Side-chain changes in a minibinder against a Devosiaceae DUF7674 domain-containing protein

The target, a DUF7674 domain-containing protein from Devosiaceae or possibly one domain of it: MNRLIEDLDAACPGCVPTPADEPLVYLWVGGFVRHLIGERLAGRDAPVRAALAVIEKTILENGPDAELAVIGFLEALQNGNLHPEGSRPAEFRPYLGPATLREWEQLNGFWGAVEHHSGRKPPS

The starting binder, 90 residues with three helices: SELIEEFEEKLEVRIRFLKEQREYEFKYAKASKEERKKLKEEFKEKFKEIVKELVKAHKKLKKPYRKLDPDDPRLQEFKEYRKENKSKLQ

Backbone model:
């Protein structure tokens, strides 16, 4: 079992499992992001904060799973098509630690997404 | 330019990944327990190459991108290209 997958599932449990074999972990992470979005919409902030703490740790460690965290998790979370009505990618910015936020902004730089272009005004 | 070429590679691979992900999820939702087992084995092979390409394309774009000054003309050219092509991600 992939370590990042195990830690994410422990932080925010209840995701419908896809087997976490190496190439399929990218699919599981996509499903997990949908689950995480649902948890936030339900008002369950603690699991969301816990999951993003796992992401921050994984990015800081800069090990084999750092790419899965960025390419698999963050890019999925930034995909507006994964967000139902009432949710926008930009709403996840307050949950991001510093290393995660840096990767998040770099991805937005690649794809051209900014907070006000994702359909919501910035909080400030 | 180099940024545009690397972005186009990342975009192409990302689109392919998302299409295969959508196909998998659609089939999985309709599949029996036995069919899901076979589906997972099938998609393991499909995803071996795509994941390698995702990682490679990301690294190839990230490297030159983070080295550019915000005022660099190559970055401005890239931003204009991206603005015109952003809808392809939909």

The site included the target's aromatic pair Phe110 and Trp111, a hydrophobic stretch from Pro23 to Leu27, Ile71, and the charged Arg34, Glu67, Glu75 and Glu103. All structures and outcomes here were predicted by a model and never checked by experiment.

Each design was made from the best one so far, called the reference. Changes and bare position numbers belong to the binder, and three-letter names with numbers belong to the target unless marked otherwise.

The first design combined R14K, K62F and R82H. The old residues made salt bridges to Glu75 (position 14) and Glu103 (62), and hydrogen bonds to the backbones of Glu75 (14) and Gly109 (82). What the changes produced was weaker predicted binding. The pose shifted, those hydrogen bonds and the bridge from 62 disappeared, and much of helix 1 left Trp111. The shorter lysine and histidine probably could not reproduce arginine's reach to the backbone.

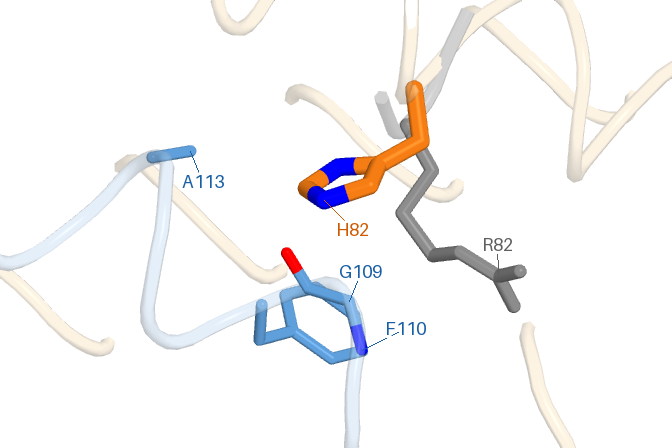
R82H near target Gly109, Phe110 and Ala113, with the old binder laid onto the new pose, the old side chain gray, the new one orange and target residues blue. Throughout, dashed lines are the polar contacts of just the one model drawn; the text counts only contacts that most of the models share.

Next came Q21E, F47I and R66T. Positions 21 and 47 had rested on Leu27, while 66 grazed Gln106. Afterward the binder was predicted to hold on far more loosely than the reference. No reliable pose emerged, though losing the broad ring at 47 was a plausible cause.

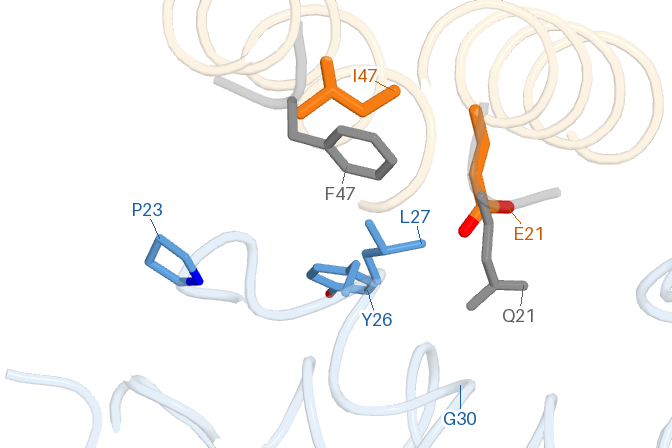
Q21E and F47I near target Pro23, Tyr26, Leu27 and Gly30.

F7Y, F47I and D69P replaced phenylalanines lying against Trp111 and Leu27, plus a loop residue with no lasting contact. The modelled interaction was severely undermined. The binder could not be placed with confidence, and F47I was a suspect only because it recurred.

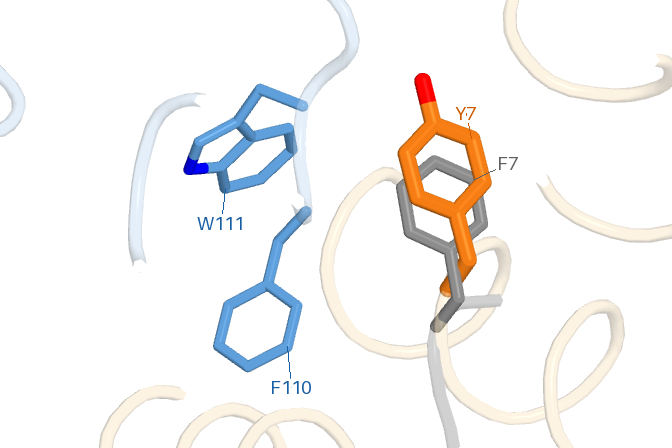
F7Y beside target Phe110 and Trp111.

F7N, K10D and E25D altered helix 1, where 7 and 10 touched Trp111, 10 paired with Glu75, and 25 paired with Arg34. Predicted binding went sharply downward. There was no dependable structure to inspect, but an aspartate facing Glu75 could be repelled, and asparagine would cover tryptophan poorly.

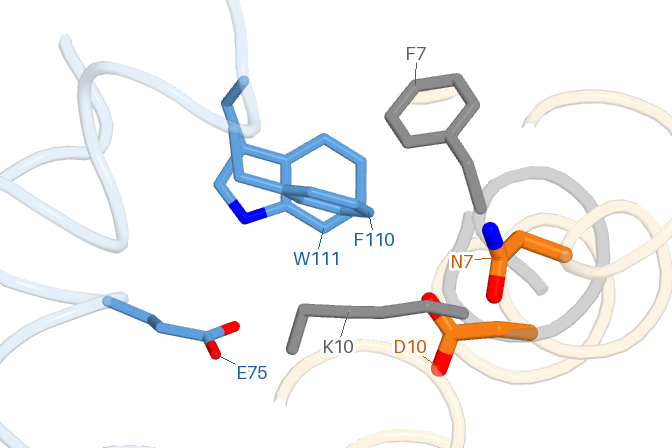
K10D and F7N near target Glu75, Phe110 and Trp111.

S87H changed a helix 3 serine that had no regular contact with the target. It produced tighter predicted binding and became the reference. The histidine found no steady partner either, so the contacts did not explain the gain.

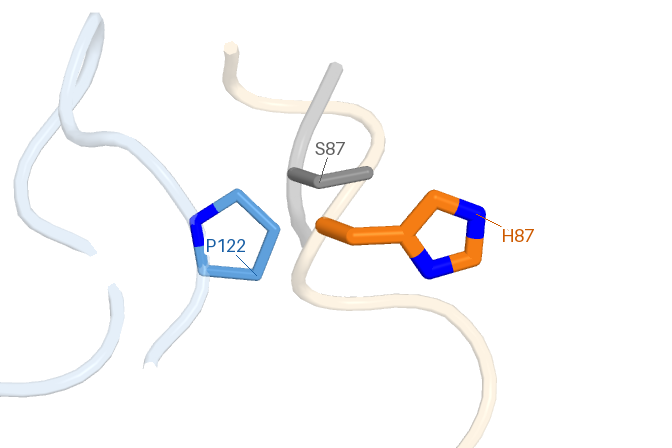
S87H near target Pro122.

E8D, Q21E, K59R and K86I followed. Position 8 had no lasting contact, 21 touched Leu27, and the lysines at 59 and 86 paired with Glu67 and Glu115. The binder was now expected to hold on more tightly than the reference, and all four changes were kept. Position 86 traded its salt bridge for packing on Trp111, while the arginine at 59 both paired with and leaned on Glu67. Either could have helped, despite 55 slipping off Ile71. Position 21 stayed on Leu27, making Q21E a less likely cause of the earlier drop.

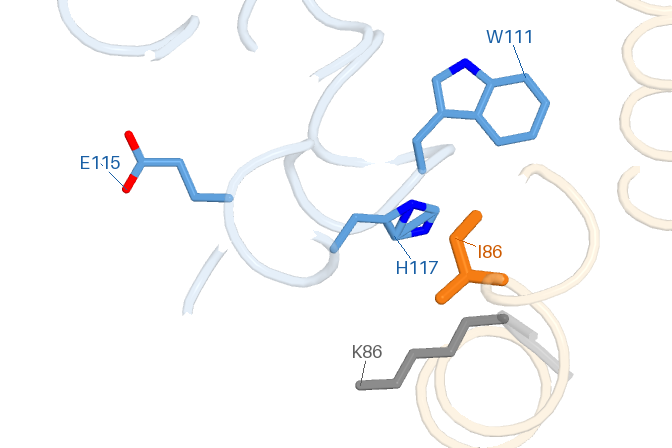
K86I with target Trp111, Glu115 and His117.

R59W, Y65I, R82G and I86V changed residues that met Glu67 (59), Gly109 and Phe110 (65), the Gly109 backbone (82) and Trp111 (82 and 86). Together they greatly weakened the predicted interaction. A hydrogen bond replaced the Glu67 salt bridge, 65 lost contact, and both 82 and 86 left Trp111. The smaller side chains probably left the aromatic pair poorly covered, and glycine may have loosened helix 3.

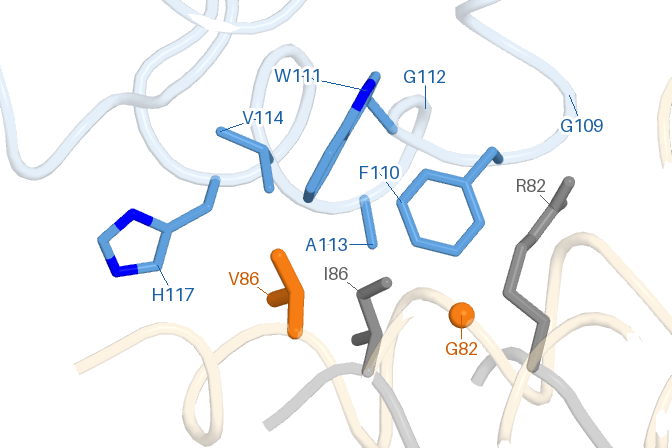
R82G and I86V along target Gly109 through Val114, with His117.

L11E, F43Q, K62R and F78Y came next. Position 11 had touched Trp111, 43 skimmed Leu24, and 62 and 78 lay on Phe110, with 62 also bridging to Glu103. The direction of predicted binding was steeply down. No trustworthy pose resulted, though placing a charge against Trp111 seemed a likely cost.

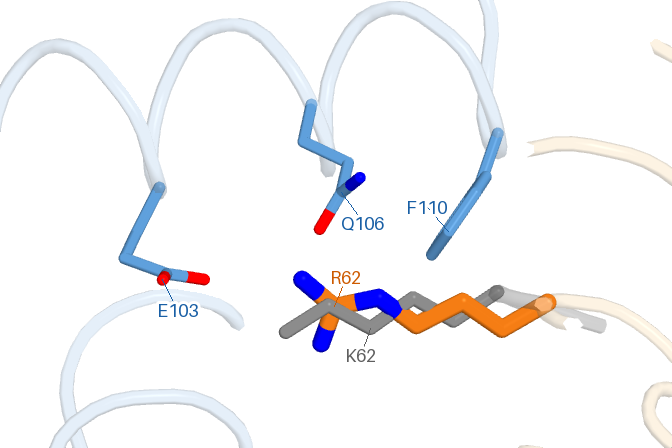
K62R near target Glu103, Gln106 and Phe110, with the variant laid onto the earlier pose.

E25N, K48E and L61F replaced the partner of Arg34, a lysine without steady contact, and a leucine on Phe110. The result was weaker modelled binding. The Arg34 bridge vanished, and although the new ring reached Gln106 and Phe110, positions 62, 65 and 78 all lost Phe110. The ring may have crowded out its neighbors.

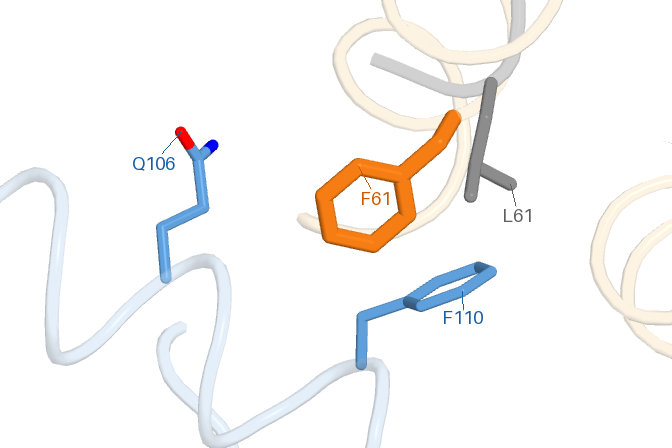
L61F beside target Gln106 and Phe110.

F7M, K10I, F47W and H87I involved residues on Trp111 (7 and 10), Glu75 and Phe110 (10), and Leu24 and Leu27 (47), plus the unengaged 87. After these changes the predicted grip was far looser than the reference's. With no credible pose, the cause stayed open, although isoleucine at 10 could not have formed a salt bridge.

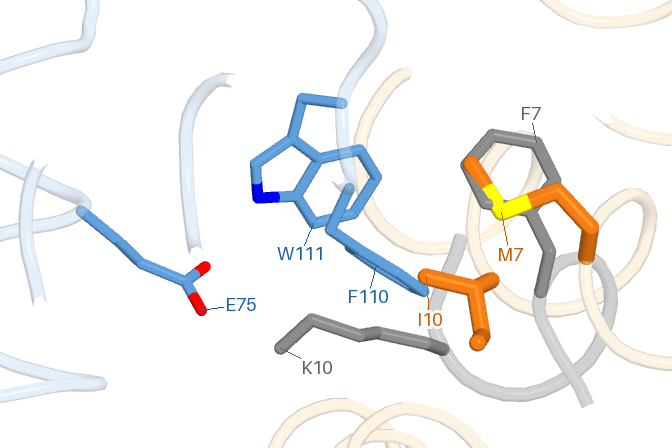
K10I and F7M near target Glu75, Phe110 and Trp111.

K10L, L18P, F43V and F47Y revisited the same contacts at 10 and 47, along with light touches on Asn79 (18) and Leu24 (43). The computed interaction was badly undermined. The binder's placement was uncertain, and besides the lost charge, a proline within helix 1 may have distorted the fold.

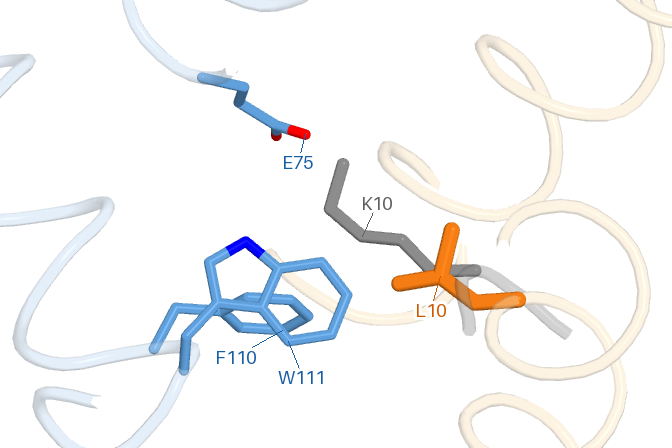
K10L near target Glu75, Phe110 and Trp111.

Among the residues replaced by E20A, E25N and K83D, only 25 had a steady contact, its bridge to Arg34. Predicted binding moved upward, and this became the reference. Position 25 now only brushed Arg34 and 83 brushed Pro122, while 82 gained Phe110 and 86 gained His116. Helix 3 may have seated better, and the Arg34 bridge looked dispensable. That also pointed away from E25N as the problem in the L61F design.

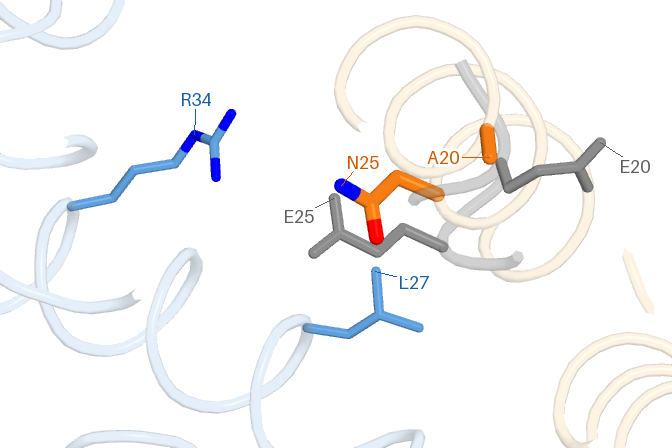
E25N and E20A near target Leu27 and Arg34.

K10L, Y24E, K62R and Q90M changed residues touching Glu75 and the aromatic pair (10), Leu27 (24), Glu103, Gln106 and Phe110 (62), and Gly119 (90). What they produced was much weaker predicted binding. Arginine preserved the contacts at 62, but 10 kept only Trp111, 24 nearly left Leu27, and 11 lost Trp111. The missing salt bridge and thinner helix 1 packing were the likelier causes.

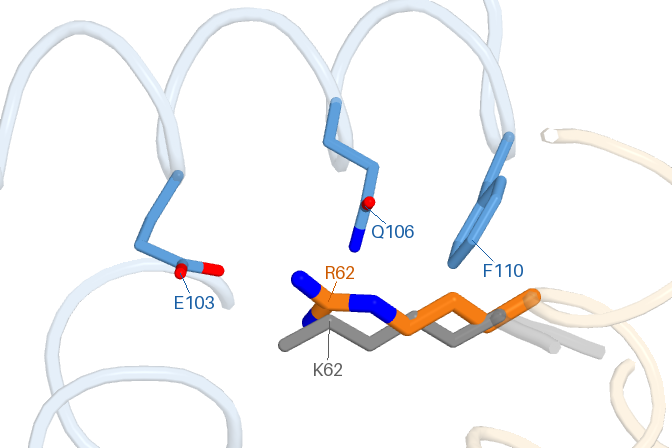
K62R with target Glu103, Gln106 and Phe110.

K44R, L54V, V55Y and K62S all lay in helix 2. Positions 44 and 62 had bridged to Asp21 and Glu103, 54 sat on Tyr26 and Ile71, and 55 made only glancing contacts. The binder was then predicted to hold on more loosely than the reference. The tyrosine reached Glu67 and Ile71, which apparently did not repay the lost bridges, the valine's shorter reach and the loss of Phe110 at 62.

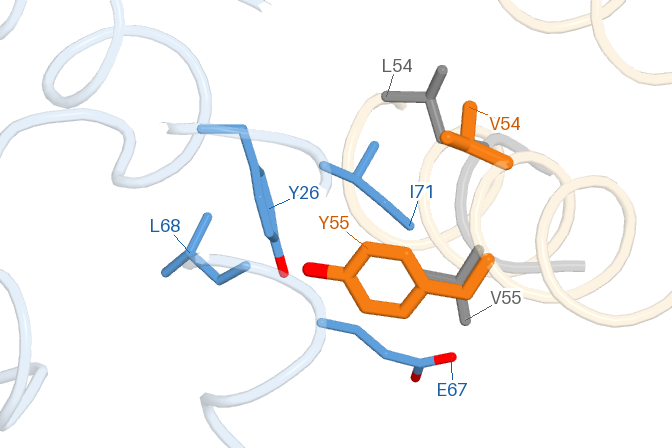
V55Y and L54V near target Tyr26, Glu67, Leu68 and Ile71.

L11F alone replaced a leucine lying against Trp111. Because of it, the modelled interaction was weakened. The phenylalanine scarcely met Trp111, while 10 lost Phe110 and 86 lost His116, suggesting that fit mattered more here than hydrophobic bulk.

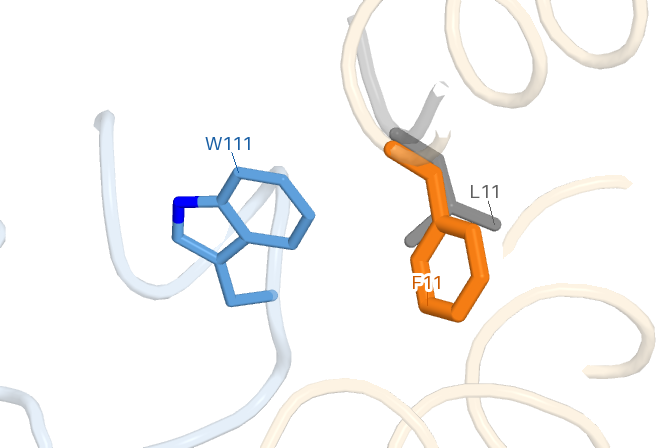
L11F beside target Trp111.

D83N neutralized an aspartate that had just grazed Pro122. Predicted binding moved in no clear direction, and the reference stayed. The asparagine had no lasting contact, so the negative charge probably mattered little.

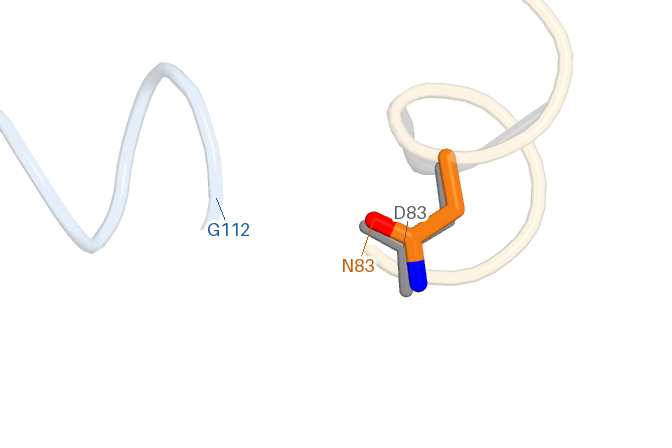
D83N near target Gly112.

L11I, E21K and F47H replaced residues on Trp111 (11), Leu27 (21 and 47) and Pro23 (47). They produced far weaker computed binding. All three still touched the target, but the pose shifted, and 10 lost Phe110, 14 lost Trp111 and 54 lost Tyr26. Local contacts seemed to survive at the expense of the overall fit.

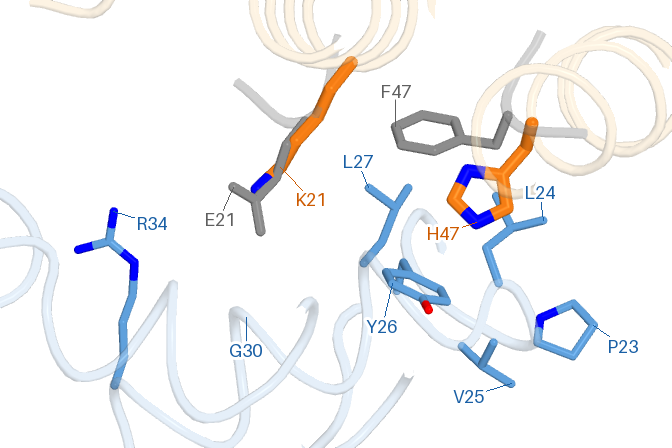
F47H and E21K near target Pro23 through Leu27, Gly30 and Arg34.

L11A, F17L and F47Y changed side chains resting on Trp111 (11), Tyr26 (17), and Pro23 and Leu27 (47). Afterward the expected hold was much looser than the reference's. The tyrosine hydrogen-bonded to the backbone of Tyr26 and Leu27, but 11 and 17 lost contact and 54 left Tyr26. The new polar bonds apparently could not replace that packing.

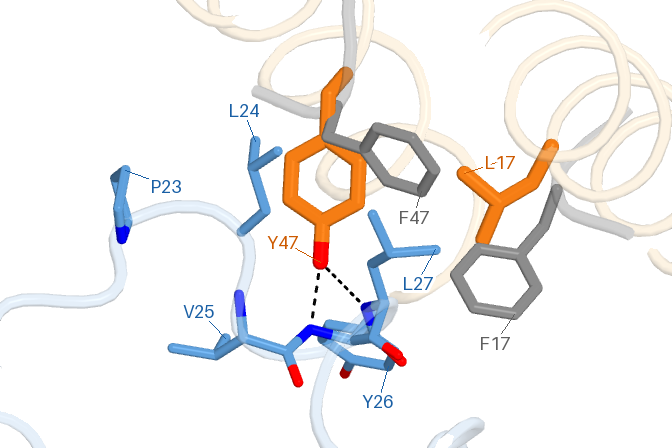
F47Y and F17L along target Pro23 through Leu27.

L61I swapped a leucine on Phe110 for its isomer. Due to this one change, the predicted interaction was severely undermined. Isoleucine still touched Phe110, but 62 lost Gln106 and Phe110, and 54 lost Tyr26. As with L61F, a different shape at 61 seemed to disturb the packing of its neighbors.

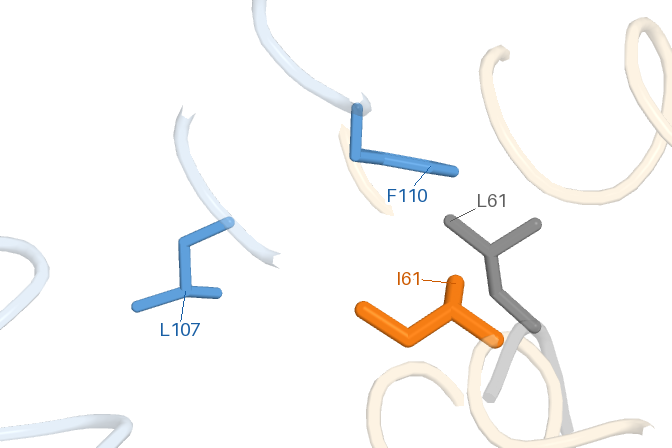
L61I beside target Leu107 and Phe110.

The best design carried E8D, E20A, Q21E, E25N, K59R, K83D, K86I and S87H. It had a confidently modelled interface and was predicted to bind far better than the start.

Its sequence: SELIEEFDEKLEVRIRFLKAEREYNFKYAKASKEERKKLKEEFKEKFKEIVKELVKAHRKLKKPYRKLDPDDPRLQEFKEYRDENIHKLQ

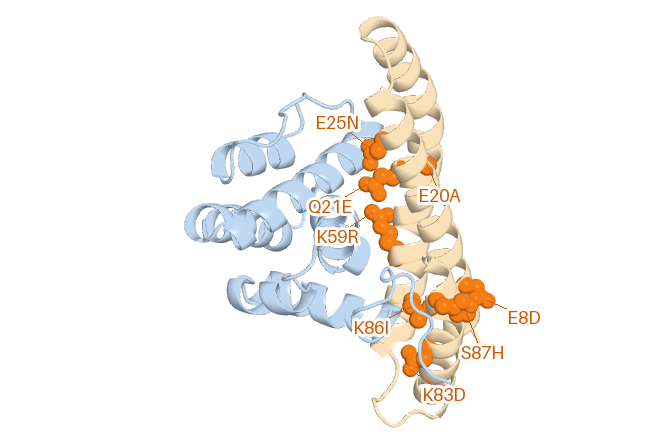
The whole final complex, with the target pale blue, the binder pale orange and side chains that differ from the start as orange spheres.

The predictions favored a binder that closely enclosed the target's aromatic pair. The binder's Phe7, Leu11, Ile86 and Leu89 covered target Trp111, and the binder's His58, Leu61, Tyr65 and Phe78 covered target Phe110. Leucine at 11 and 61 had the firmest support, since single changes there lowered predicted binding. Over the target's Tyr26, Leu27 and Ile71, the favored binder kept Phe17, Tyr24, Phe47 and Leu54. Every design that replaced 47 fared far worse, though none changed it alone.

Around that packing, the predictions favored long, positive side chains: 10 and 14 facing Glu75, 59 facing Glu67, 62 facing Glu103, 44 facing Asp21, and arginine at 82 reaching the Gly109 backbone. This evidence came from grouped changes. An acidic partner for Arg34 appeared optional, and every improved design included a change between 83 and 87 in helix 3, with only histidine at 87 shown to help by itself. The predictions argued against charging, shrinking or enlarging the core hydrophobic residues, removing the positive partners of those acidic residues, or assuming that a swap as modest as leucine to isoleucine was safe.